A phenylalanine on a helix of the target, an AraC family transcriptional regulator from Bacteroides, offered its ring to a cluster of nanobody side chains. Structures and outcomes alike were computed rather than measured, with each effect resting on how a predicted interface was rated.

Target sequence: MKRYASHFLFLPGHGCLKQYVVEMDEGQGASRVFPLTEEVENTEWLPGVIVLLPFEEAHLGQETVGLSFDKCHNILTAVPPGIEEELPYLVPWLFSPFDFTTMQPGAGTQRKLLQ

Starting nanobody: EVQLVESGGGLVQPGRSLTLSCAASGFTIDDNLVGWYRQAPGKQRELVAAIIQSYIYYADSVKGRFTISRDNAKNSIYLQMNSLRPEDTALYYCAIRPVQGIYIPGRRNISYWGQGTQVTVSS

A model of the two together, with the target as the first chain:
């Protein structure tokens, strides 16, 4: 079990959750997402934005435009309904560095799948 | 130039096993998304199995019967297919998608595909 936290957790199509933890099952998708508090242990802090995306190949058969951050400025106060049922199919990507003034990626933003 | 060459297909009886291989050149499979796809006559191409880092995906129809693996030293990807069924009959493709590194807004996701190897499961 691994836990990651970042400045924001972006849920595409919804918005960003400020300082949330993503908990991962070994070799599987996400198991839980919850706010980062002082009591939370075994969490790696990674500056940037963590994005939960479906395993990329589940969208095969369509040529797609890459991930859009259009809704990242929408700051959510709670996990949207239905997200917990999707978590096992989602994997975490770190996008850094990130422009927190615009809530958009910058020209040099890198994407990295978190292990 | 990226090239993917599949091998190991053939005609087998139901219940038997096959191992497919995919040799990649011009591109390193390492931490990229790699997978096996299949297309049966009259059907859309479907994802069978994929692997990136420690994450592995299997389609429900093959889970428990098929195993994807990779050998980074040989730059090769494998699909072990056990307990084959007639509905597994298809042209099987190897695919690689570069997924890490610089993010470019609006850039299309691109995959590289092999030519395929035929698997036929029949009496």

Numbering runs sequentially along each chain, without an antibody scheme. That phenylalanine, target Phe55, met binder Leu33 from CDR1 and Ala50, Ile52, Tyr55 and Tyr57 from CDR2. The third binding loop, CDR3, hydrogen-bonded along target Thr109 to Arg111. The starting nanobody served as the first working design.

The first variant combined Y55K and R107S and was predicted to be strongly deleterious. Binder Tyr55 had nestled among target Met24, Phe55, Val91 and Leu113, while binder Arg107 had bonded backbone to backbone with target Gly66. No reliable pose emerged. Lysine plausibly suited the hydrophobic pocket poorly, though the substitutions were not separated.

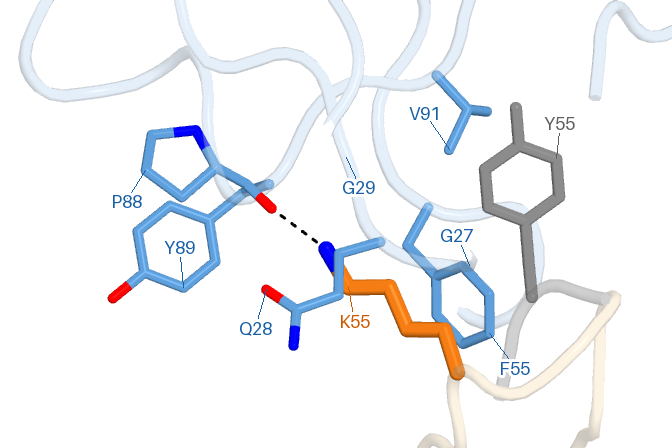
Y55K near target Phe55 and Val91, with the old side chain gray, the new one orange and target residues blue. Each close-up shows one of several predicted models, with close polar atoms joined by dashes; some don't hold up in repeat predictions, and the text doesn't count them.

S54K was predicted to be neutral. Binder Ser54 had hydrogen-bonded to target Gln115, and lysine lay against that residue and bonded to its backbone. One polar contact apparently replaced another, and the working design kept serine.

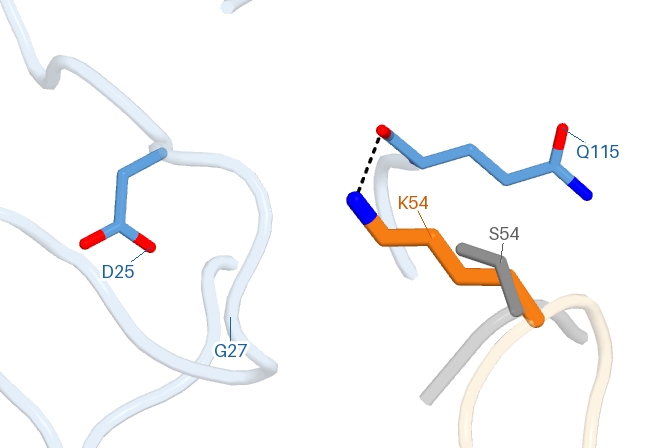
S54K beside target Asp25, Gly27 and Gln115.

Together, G101K and R108G were expected to hurt. Binder Gly101 had shared a backbone hydrogen bond with target Arg111, and binder Arg108 had formed a salt bridge with target Glu63. Crowding at the glycine site or loss of the charge pair could have mattered, but the variant could not be placed with confidence.

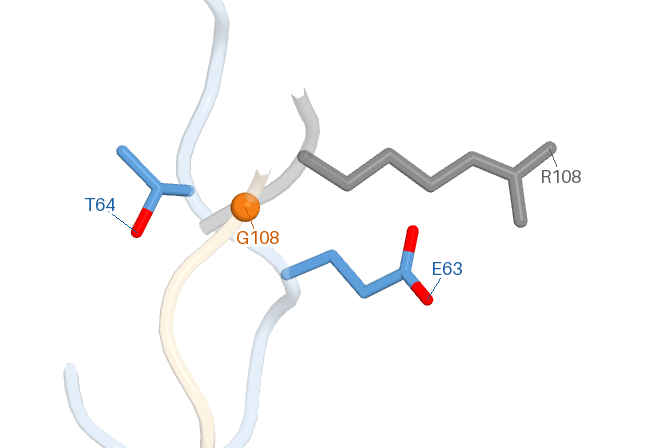
R108G beside target Glu63 and Thr64.

A variant carrying S54I and R97E was expected to be a weaker binder. Isoleucine touched target Gly27 instead of bonding to Gln115. Binder Arg97 had only grazed target Glu56 and Leu60, whereas glutamate hydrogen-bonded to target Gln62. The nanobody shifted and lost its salt bridge to target Glu63 and some packing against Phe55 and Trp93, which may have outweighed the new contacts.

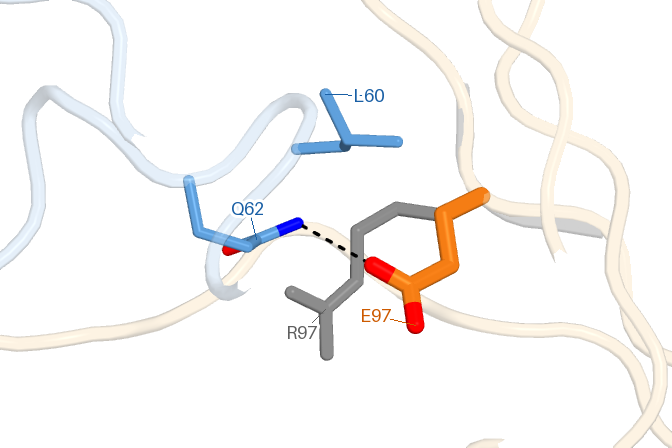
R97E near target Leu60 and Gln62, with the old binder laid onto the new pose.

Pairing Y55K with R108N was predicted to destabilize the complex. This removed both the binder's ring in the hydrophobic pocket and its charged partner for target Glu63. Either loss could have contributed, and the modelled pose was too uncertain to show new contacts.

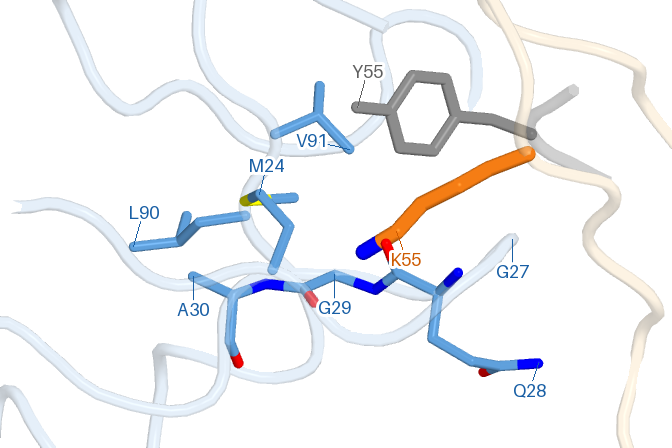
Y55K near target Met24, Gln28 and Val91, with the variant laid onto the earlier pose.

S54T was expected to help. Threonine gave up serine's hydrogen bond to target Gln115 and merely brushed that residue and Gly27, so the contacts did not explain the gain. Thr54 entered the working design.

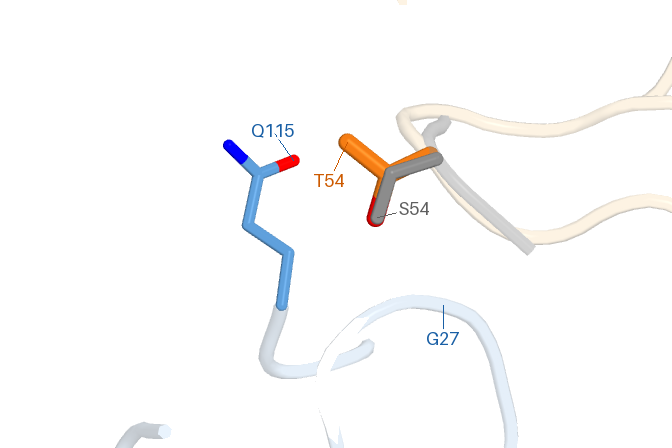
S54T beside target Gly27 and Gln115.

The combination of Q53Y, I102L and S111V was predicted to be beneficial, and all were carried forward. Binder Tyr53 lost glutamine's hydrogen bond to the backbone of target Leu113 but spread across Leu113, Leu114 and Gln115. Binder Leu102 preserved the contacts with target Gly108 and Gln110, while binder position 111 made no lasting contact either way. The broader aromatic surface was a plausible contributor, though this variant did not isolate it.

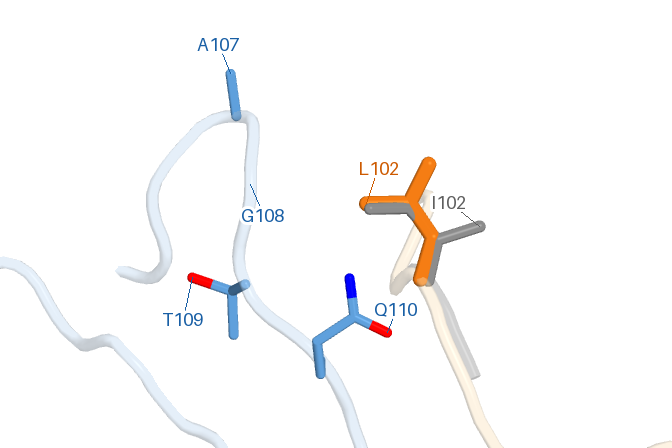
I102L beside target Gly108, Thr109 and Gln110.

With Y53L, the nanobody was expected to be a much weaker binder. Leucine reached only Gln115 of the target stretch that tyrosine had covered. Nearby, binder Tyr55 lost its hold on target Met24, Leu113 and Leu114, suggesting that the ring at position 53 also helped seat its neighbor.

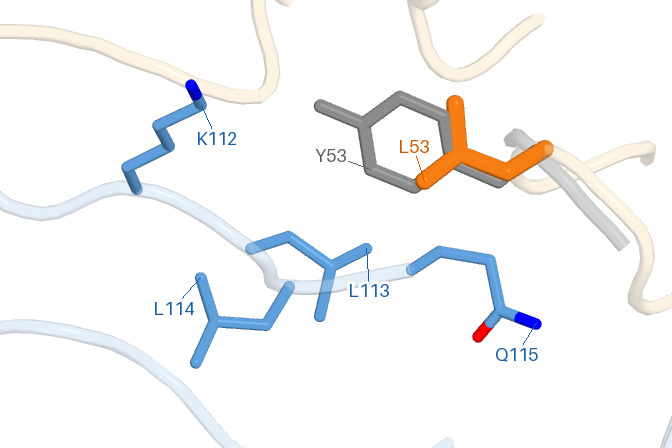
Y53L beside target Leu113, Leu114 and Gln115.

Y55N with L102D was expected to hurt considerably. Asparagine rested against target Gly27 instead of filling the tyrosine's pocket. Aspartate hydrogen-bonded to target Gln110 but lacked leucine's contact with Gly108. Both substitutions replaced nonpolar surface with small polar groups, a likely cost.

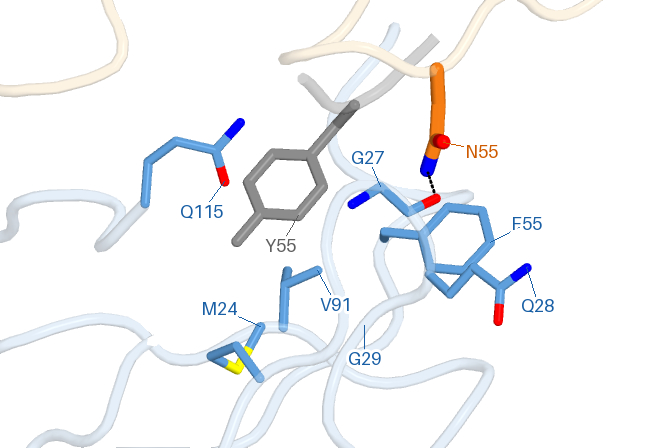
Y55N near target Met24, Gly27, Phe55 and Val91.

On its own, I52T was predicted to destabilize the complex severely. Binder Ile52 had bridged target Phe55 and Leu113. The smaller, more polar threonine probably could not fill that greasy space, although no dependable pose was available to check this.

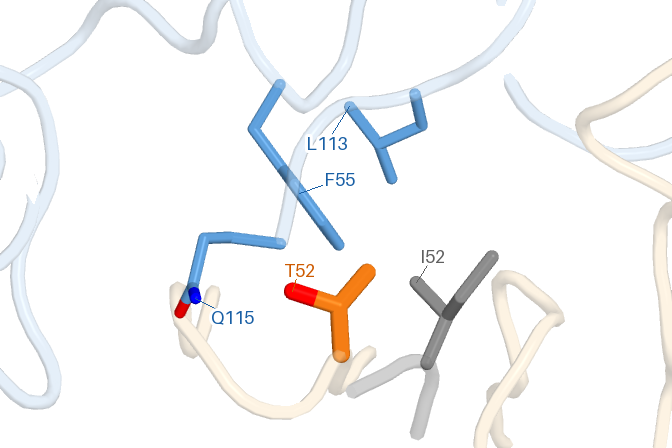
I52T near target Phe55 and Leu113.

The substitutions P98E and R107K were predicted to stabilize the complex, and both joined the working design. Binder position 98 skimmed target Arg111 before and after, while position 107 traded a faint contact with target Val65 for faint ones with Glu63 and Thr64. Elsewhere, binder Leu33 and Tyr57 gained packing against target Phe55 and Glu56, respectively. The local contacts explained little, so the benefit may have been indirect.

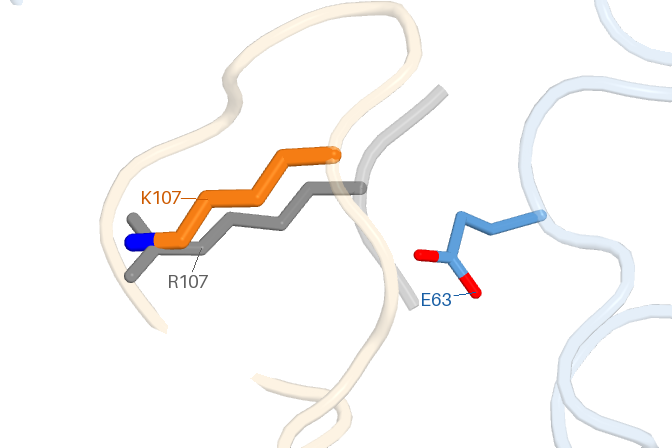
R107K beside target Glu63.

Introduced together, Y57F, G101R and G106N were predicted to be highly deleterious. Without its hydroxyl, binder residue 57 kept target Phe55 but lost Glu56 and His59. Binder Arg101 retained the backbone bond to target Arg111, and binder position 106 moved its light touch from target Thr64 to Val65. Reduced contact with the helix or the new positive charge near an arginine might have been responsible.

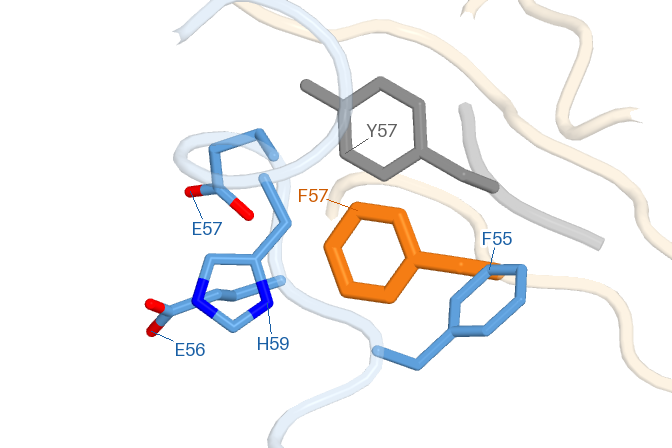
Y57F beside target Phe55, Glu56 and His59.

I56M was expected to make no real difference and was not kept. Both residues hydrogen-bonded to target Gln28 through the binder's backbone, which probably explained why the side chain could change.

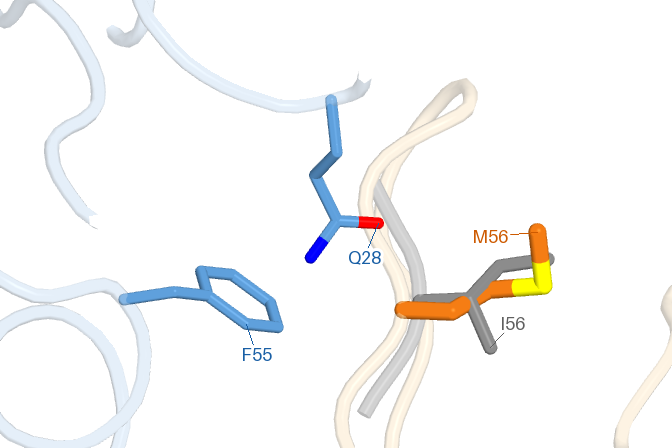
I56M near target Gln28 and Phe55.

The Y55F variant was expected to be a weaker binder. The new ring still lay among target Met24, Phe55, Val91 and Leu113, but the contact with Gln28 and the hydrogen bond to the Leu114 backbone disappeared. Because only a hydroxyl had been removed, this suggested that the pocket rewarded a polar anchor as well as a ring.

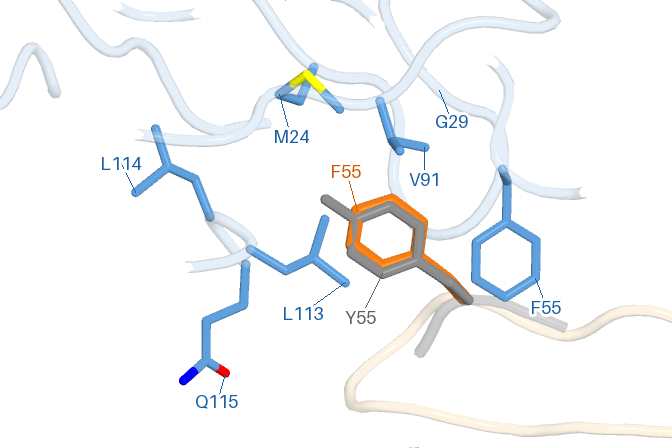
Y55F among target Met24, Phe55, Val91, Leu113 and Leu114.

Combining Y53D, N109S and I110E was predicted to destabilize the complex greatly. Binder Asp53 kept target Gln115 but lost Leu113. Binder Ser109 bonded to the backbone of target Gly61 in place of asparagine's bonds to Glu63 and Arg111, and binder position 110 still had no consistent partner. Packing around target Phe55 also thinned, so the damage could have had several sources.

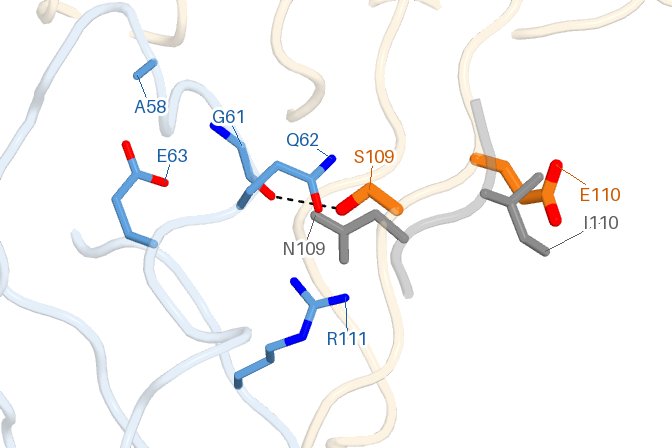
N109S and I110E with target Gly61, Glu63 and Arg111.

L33S alongside Y53Q was expected to hurt badly. Binder Leu33 had leaned on target Phe55 and His59, whereas serine offered only a hydrogen bond to His59. Binder Gln53 still touched target Leu113 and Gln115 and regained its bond to the Leu113 backbone. The added hydrogen bonds apparently did not repay the loss of nonpolar surface and of bonds elsewhere.

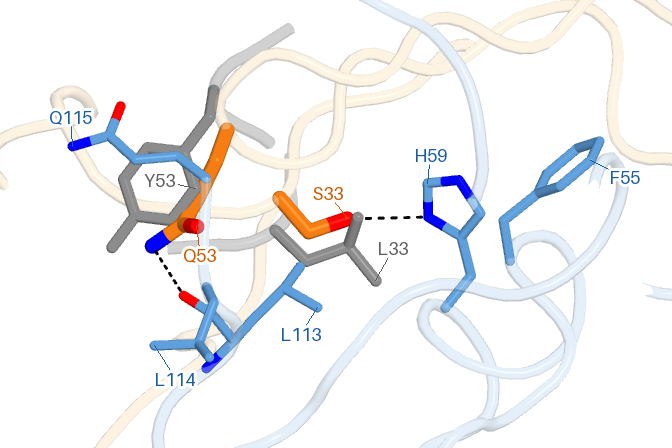
Y53Q and L33S with target Phe55, His59, Leu113 and Gln115.

Y55W was predicted to be strongly deleterious. Tryptophan touched the same pocket, plus target Gly27 and Gly29, but lacked the bond to the Leu114 backbone. Binder Leu33 and Ile52 both came away from target Phe55. The larger ring seemed to have gained its contacts at its neighbors' expense.

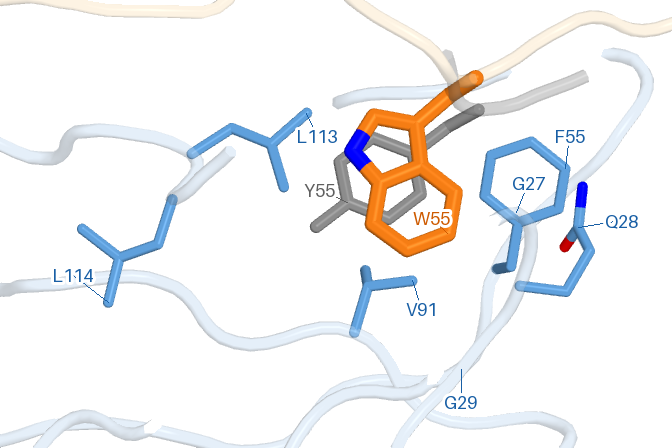
Y55W among target Gly27, Gly29, Phe55, Val91 and Leu113.

A variant with Y55G, Y103V and R108L was expected to be a far weaker binder. Glycine left the pocket without a steady contact from position 55. Binder Val103 kept its backbone bond to target Thr109 but lost the tyrosine's reach to Phe69 and Pro105. Binder Arg108 had by then only grazed target Glu63, while leucine settled against target Leu53, Thr64, Trp93 and Phe95 in a shifted pose. That new packing apparently could not offset the missing rings.

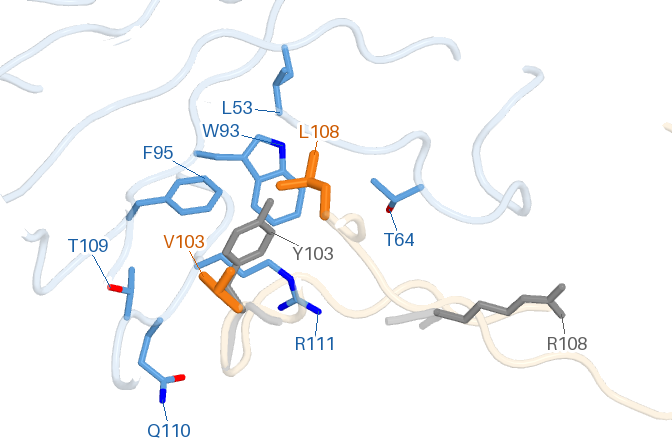
Y103V and R108L near target Leu53, Trp93, Phe95 and Arg111.

The best design overall therefore carried Q53Y, S54T, P98E, I102L, R107K and S111V. It had a confidently modelled interface and was expected to be a much stronger binder than the start.

Final nanobody: EVQLVESGGGLVQPGRSLTLSCAASGFTIDDNLVGWYRQAPGKQRELVAAIIYTYIYYADSVKGRFTISRDNAKNSIYLQMNSLRPEDTALYYCAIREVQGLYIPGKRNIVYWGQGTQVTVSS

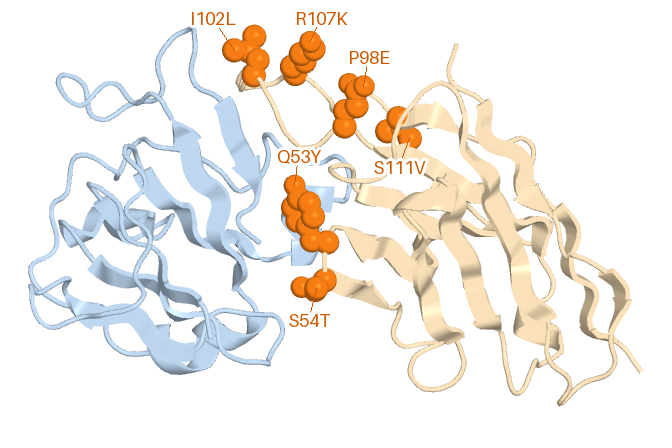
The whole final complex, with the target pale blue, the binder pale orange and side chains that differ from the start as orange spheres.

For this target, the predictions favored a closely fitted hydrophobic cluster around its Phe55 and Leu113. Single substitutions gave the clearest evidence, supporting a nonpolar isoleucine at binder position 52, an aromatic tyrosine at 53, and specifically tyrosine at 55, where the ring filled the pocket and the hydroxyl reached the target backbone. Threonine was preferred at 54, for no evident structural reason.

Support for binder Leu33 and Tyr57 against the target helix, and for Gly101, Tyr103 and the hydrogen-bonding Asn109 in CDR3, was less direct, because they were changed only in combinations. The predictions favored keeping these residues and avoiding charged, undersized or oversized side chains in the central cluster, even when those made new contacts of their own.